The target was a LytTr DNA-binding domain-containing protein from Paenibacillus.

Target sequence: MKSIKIIGVKAFDRTGGIDDFVEFDLVKDVNFIYLFSPTEHSSKVPAYHTSQGTLLAISALKDVSIAYKQYGFEAYDKSNVINKRKVKELKEDSYGTKVIFIDGSSVYVRKKLIK

Starting minibinder, the first reference: DLKIFVSEFEGKKYRIIVFKIGDVYELFLKVFDPKEGANVYSSVVVKVNKDGSLTVKYSVLKIDKDDNVLSFKPEKLSPDELEFVLSLIAKYDN

A model of the two together, with the target as the first chain:
């Protein structure tokens, strides 16, 4: 699988320098992309959930969903874009689906994925 | 491949990260806004379409030292800003 390098911004401990930008692998490192609030009073921003932490995206969630569809990403609800290649298991309940990734992390989406 | 350019625009030097995935270029930079005490992270995405036209997306994230997101929104490039972006893409390709 080809390495797809992208850039995100540190969610925390930014210095204000160029080191605030982090290079990582879209397909290998990202479990899902979601709307994230760094603080209780912050607007939500798109962020990459990786095995090594959260990195802010500077592109709208809709735009990243379209751009990364060719790399196996799919919007499972309006707040979550899932890397299908990293999904281990889906557990449905009455209101939605828990998406469990290979690394053991998970996210809850409001879409029922099992009919 | 990631490349970093130090380039001047309107009398100010900027450090710009330029990156390409397939037919898409991404440009990132950061400046400090002293009026709001915030870092301003800018992303310009330029897709080169098959007919040679360009699709340009520009997004700006403002976040303060306490991690509060002050704004995240799309913006428009001025003609001079677009010319600057295209010059960096040309440098990236050479």
């Amino acid at each position: 699988m080809k390495s797809i390098k992208i850039i995100g911004v540190k969610a925390f401990d930014r210095t204000g320098g160029i080191d605030d930008f982090v290079e990582f692998d879209l397909v290998k490192d990202v479990n899902f992309i979601y709307l994230f609030s760094p603080t209780e009073h912050s607007s939500k921003v798109p962020a990459y959930h990786t095995s090594q932490g959260t990195l802010l995206a500077i592109s709208a969630l809709k735009d990243v969903s379209i751009a990364y569809k060719q790399y196996g990403f799919e919007a499972y609800d309006k707040s979550n874009v899932i890397n299908k290649r990293k999904v281990k298991e889906l557990k449905e309940d009455s209101y939605g689906t828990k998406v469990i990734f290979i690394d053991g992390s998970s996210v809850y989406v409001r879409k029922k994925l099992i009919k | 491949d990631l490349k970093i350019f130090v380039s001047e625009f309107e009398g100010k030097k900027y450090r710009i990260i330029v990156f390409k995935i397939g037919d898409v270029y991404e440009l990132f930079l950061k400046v400090f806004d002293p009026k709001e005490g915030a870092n301003v992270y800018s992303s310009v995405v330029v897709k080169v379409n098959k007919d040679g036209s360009l699709t340009v997306k520009y997004s700006v994230l403002k976040i303060d030292k306490d991690d509060n997101v002050l704004s995240f929104k799309p913006e428009k490039l001025s003609p001079d800003e677009l010319e600057f972006v295209l010059s960096l893409i040309a440098k990236y390709d050479n």

All structures were predicted, and each reported effect rests on a computed assessment of the interface, not on measurement.

## Variant 1: L61K

Binder residue L61, on strand 5, lay against target V45. Substituting lysine was predicted to be neutral. K61 met target I18 in a different binding pose, so the result said little about lysine in the original site.

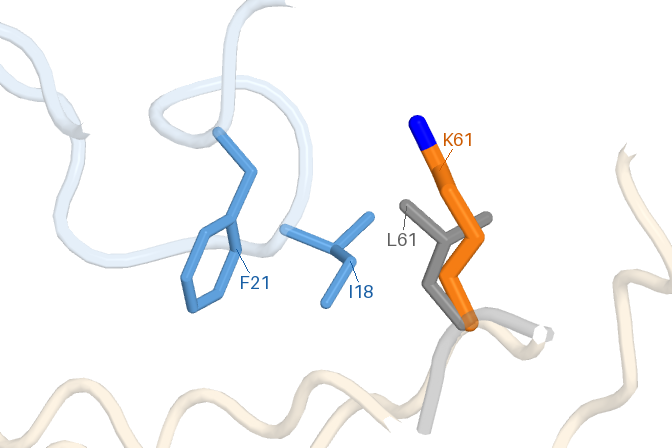
L61K near target I18 and F21 (blue), with the old side chain gray, the new one orange and the old binder laid onto the new pose. Only one of the repeated predictions is pictured each time, with dashes for its possible hydrogen bonds; the text counts only contacts that most of the models share.

## Variant 2: S59N and D67G

On strand 5, S59 touched target I58, while loop residue D67 formed a salt bridge with target R14 and a backbone hydrogen bond to S42. The pair left predicted binding about the same. N59 still touched I58 and G67 only grazed the target, suggesting that the bridge was dispensable here.

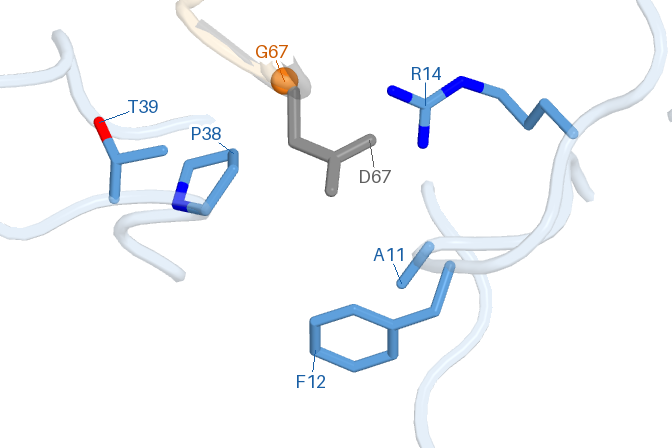
D67G with target F12, R14, P38 and T39.

## Variant 3: I17Y and N39R

I17, on strand 2, contacted target I18 and F21, and N39, on strand 4, brushed target G16. Together the substitutions were predicted to be neutral. Y17 kept only F21, while R39 hydrogen-bonded to the backbone of target T15, so a gain may have offset a loss.

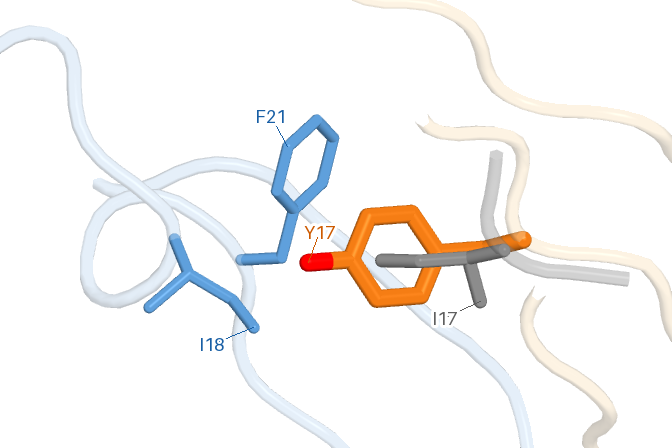
I17Y with target I18 and F21.

## Variant 4: F72V

The ring of F72, on strand 6, covered target P46, I58, S59 and A60. Valine was expected to leave affinity essentially unchanged. It touched target V45 and I58, so a smaller hydrophobic group apparently sufficed.

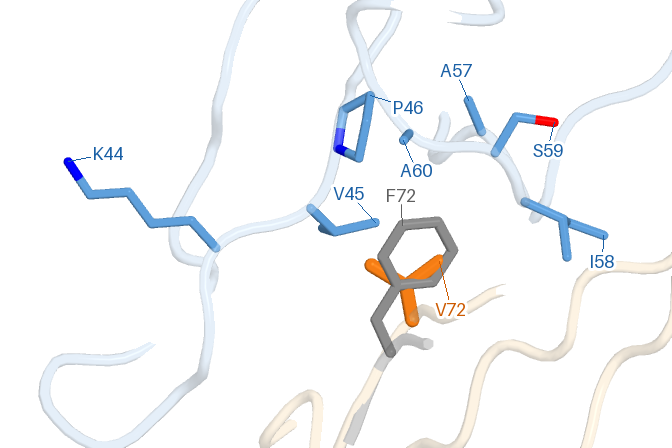
F72V with target V45, P46 and I58 to A60.

## Variant 5: F28Y and E83K

F28, on strand 3, sat against target I7, F21 and I58, whereas E83, in the helix, had no lasting target contact. This variant was predicted to bind better and became the reference. Y28 kept the same partners and K83 stayed off the interface, so the contacts neither explained the gain nor assigned it to one substitution.

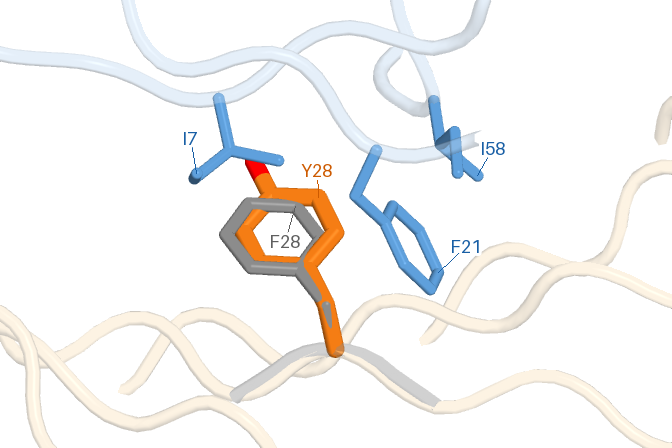
F28Y with target I7, F21 and I58.

## Variant 6: L61W

In the new reference, L61 rested on target L56 and I58. Tryptophan was predicted to be strongly deleterious. The binder could not be placed reliably, perhaps because the bulky indole did not fit against this hydrophobic surface.

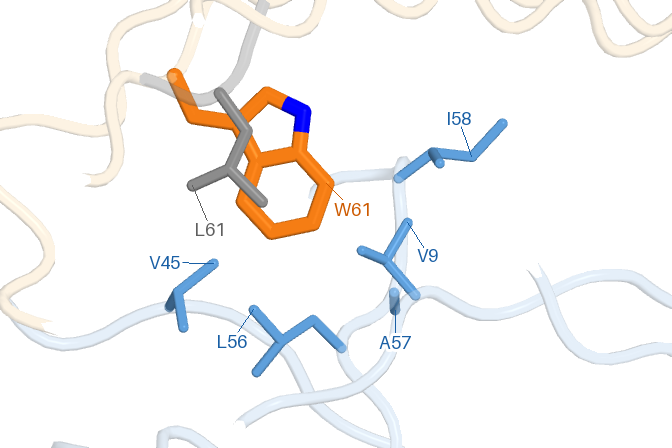
L61W with target V9, V45, L56 and I58.

## Variant 7: V69Y

Loop residue V69 contacted target P38, S42 and V45. Tyrosine was expected to reduce affinity. It reached target F36 and L56, but binder F19 and I21 lost their contacts with target I6 and I4. Accommodating the ring may have shifted the binder at a cost elsewhere.

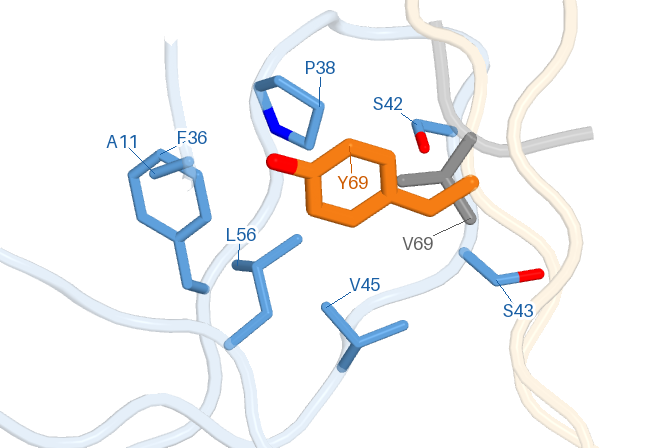
V69Y with target F36, P38, S42, V45 and L56.

## Variant 8: K57R

K57, on strand 5, formed a salt bridge with target D63. The arginine variant was predicted to bind worse. The bridge persisted, leaving the loss unexplained by contacts, though the broader guanidinium group may have fitted less well.

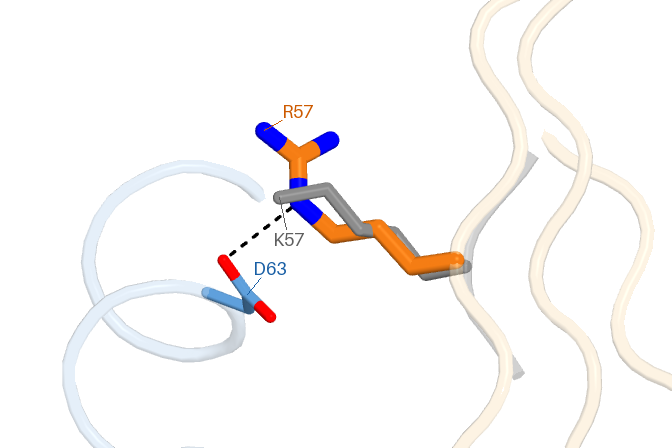
K57R with target D63.

## Variant 9: D66A

Loop residue D66 only grazed target T39. Alanine was predicted to be neutral. It made the same marginal contact, suggesting that the carboxylate had contributed little.

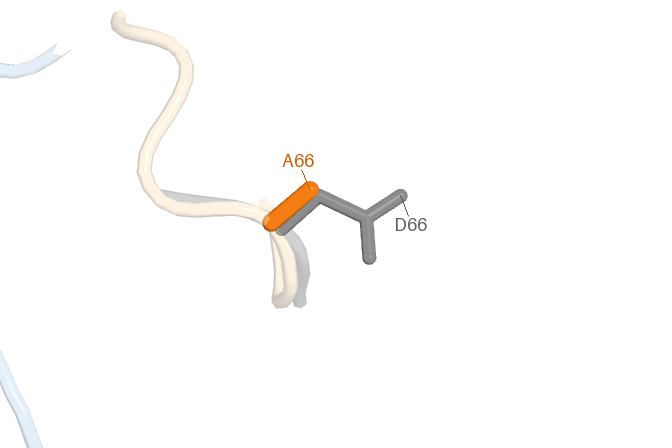
D66A, with no target residue near enough to draw.

## Variant 10: D67W and F72V

D67 touched target F12 and paired with R14, while F72 spanned target V45, P46 and I58 to A60. The combination was expected to reduce affinity sharply. W67 touched F12 and R14 without a salt bridge, and V72 kept only V45. The earlier neutrality of F72V cast suspicion on tryptophan, but the reference had since changed and the two losses may have compounded.

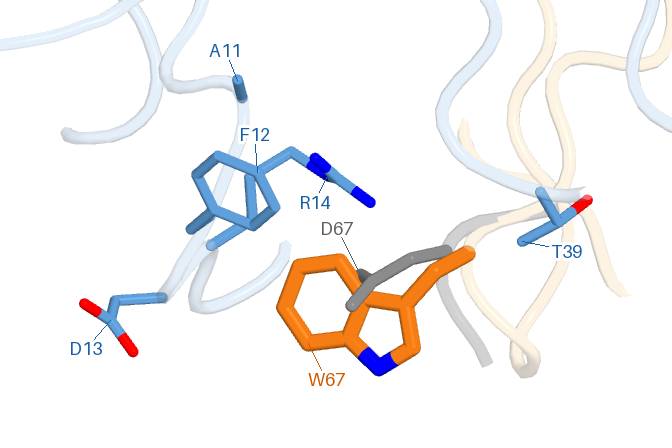
D67W with target F12, R14 and T39.

## Variant 11: S43K

Binder S43, on strand 4, touched target I58 and hydrogen-bonded to its backbone. Lysine was predicted to be beneficial and was carried forward. K43 still lay against I58 but hydrogen-bonded to target S59, and binder L61 gained contacts with target V9 and V45. Lysine probably suited the site because its long aliphatic stem could cover a hydrophobic residue while its amine reached a polar one.

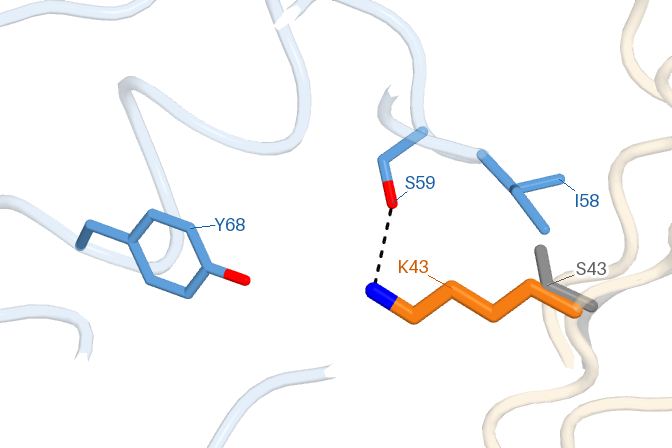
S43K with target I58, S59 and Y68.

## Variant 12: I17L, I63M and F72Y

I17 contacted target I18 and F21, I63 on strand 5 leaned on target R14, and F72 covered the patch around target P46 and I58. Together these substitutions were predicted to be deleterious. L17 added target I7, M63 added L56, and Y72 hydrogen-bonded to the target backbone at S59 and A60. However, binder I4, R15 and L61 lost contacts, which may have outweighed the additions.

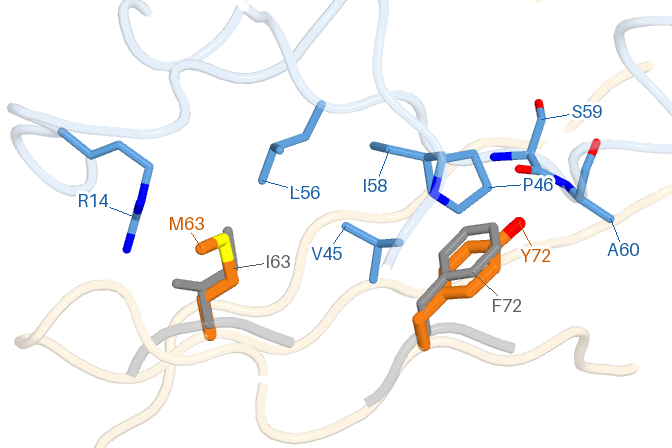
F72Y and I63M with target R14, P46, L56, S59 and A60.

## Variant 13: I21E

I21, on strand 2, made only glancing contact with target K5. The glutamate variant was predicted to bind far worse. The pose changed and E21 had no consistent partner. So slight a contact hardly explained this; the charge may instead have disturbed the binder's own sheet.

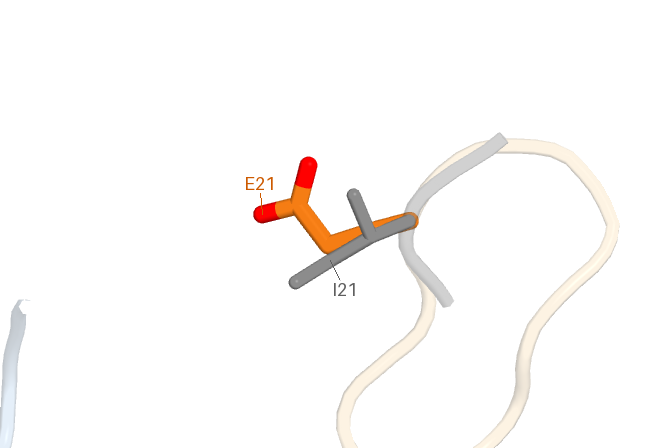
I21E, with the old binder laid onto the new pose and no target residue near enough to draw.

## Variant 14: R15E

R15, also on strand 2, lay along target G17 and I18. Reversing its charge was expected to reduce affinity greatly. In an altered pose, E15 met target I58 and S59, close to the like-charged D63. Acidic target residues may have disfavored the added negative charge.

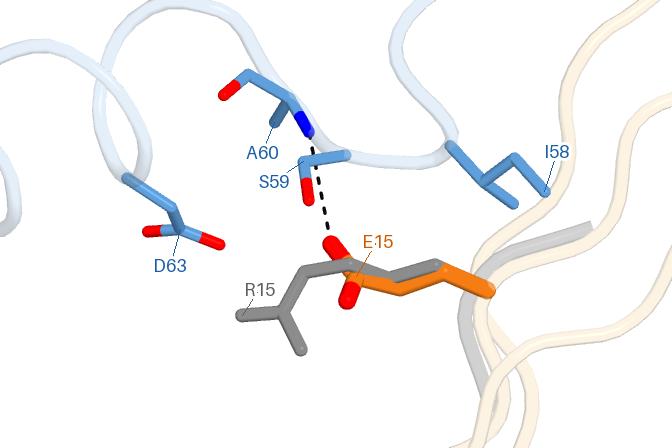
R15E with target I58, S59 and D63, the old binder overlaid on the new pose.

## Variant 15: I63V and D67G

I63 and D67 both engaged target R14, through packing and a salt bridge respectively. Shortening both was predicted to be highly deleterious. The binder moved, bringing V63 against target I7. Since D67G had been tolerated in variant 2, with I63 intact, weakening both holds on R14 was a plausible cause, though I63V was never tested alone.

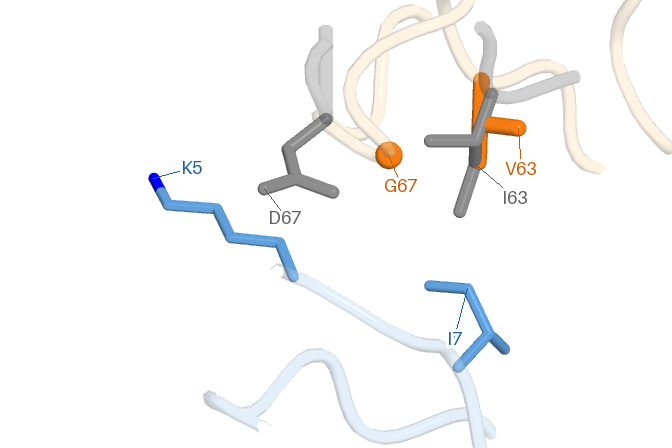
D67G and I63V with target K5 and I7, the old binder overlaid on the new pose.

## Variant 16: I4L and D67Q

Binder I4, on strand 1, touched target I18, and D67 engaged target F12 and R14. This variant was predicted to bind much worse. In the rearranged complex, L4 made a backbone hydrogen bond to target S43 and Q67 met target I6. Losing the charge, reshaping strand 1, or both could have unsettled the original pose.

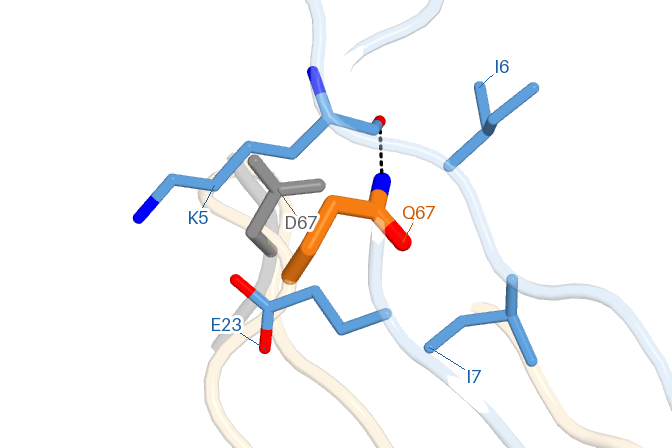
D67Q with target K5, I6, I7 and E23, the old binder overlaid on the new pose.

## Variant 17: F19M, S59N and F72L

F19, on strand 2, touched target I7, binder S59 touched target I58, and F72 covered target V45, P46 and I58 to A60. The set was expected to enhance affinity and was kept. M19 reached target K5 as well as I7, N59 stayed on I58, and L72 retained V45, P46 and I58. Flexible aliphatic side chains may have fitted better than rigid rings, but no substitution was isolated.

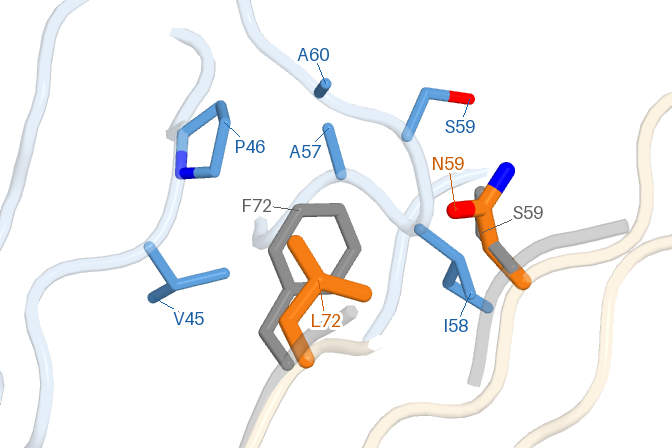
F72L and S59N with target V45, P46 and I58.

## What the predictions favored

Variant 17 was the best design overall. It carried F19M, F28Y, S43K, S59N, F72L and E83K, and was predicted to bind far better than the start, with a confidently modelled interface.

Final sequence: DLKIFVSEFEGKKYRIIVMKIGDVYELYLKVFDPKEGANVYSKVVVKVNKDGSLTVKYNVLKIDKDDNVLSLKPEKLSPDELKFVLSLIAKYDN

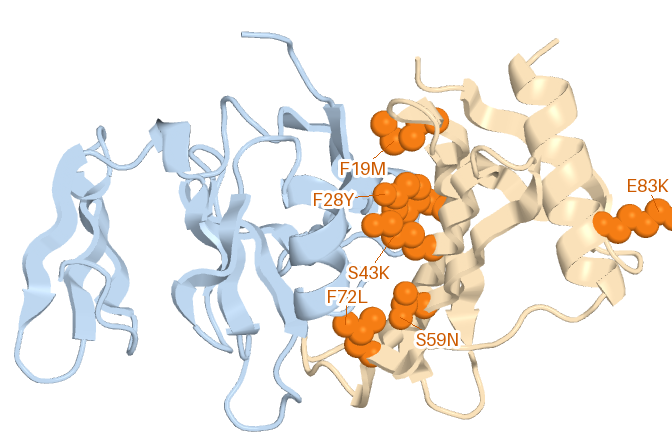
The final complex, with the target pale blue, the binder pale orange and side chains that differ from the start as orange spheres.

The predictions favored a binder sheet that covered the target's hydrophobic I7, I18, F21, V45 and I58. Aliphatic side chains at binder positions 4, 17, 19, 61 and 72, an aromatic ring at 28 and a compact valine at loop position 69 supplied that cover.

Polar contacts completed the interface. Lysine was preferred to serine at 43, facing target S59, and to arginine at 57, facing target D63. Binder I63 and D67 held target R14. Binder K30 and Y41 hydrogen-bonded to target G16 and D20, but were never varied.

The predictions argued against tryptophan at 61, tyrosine at 69, glutamate at 15 or 21, and trimming 63 and 67 together. Keeping D67 looked safest, since its replacement was tolerated in only one combination. Overall, they favored side chains that preserved the existing fit over larger ones that added local contacts at the expense of others.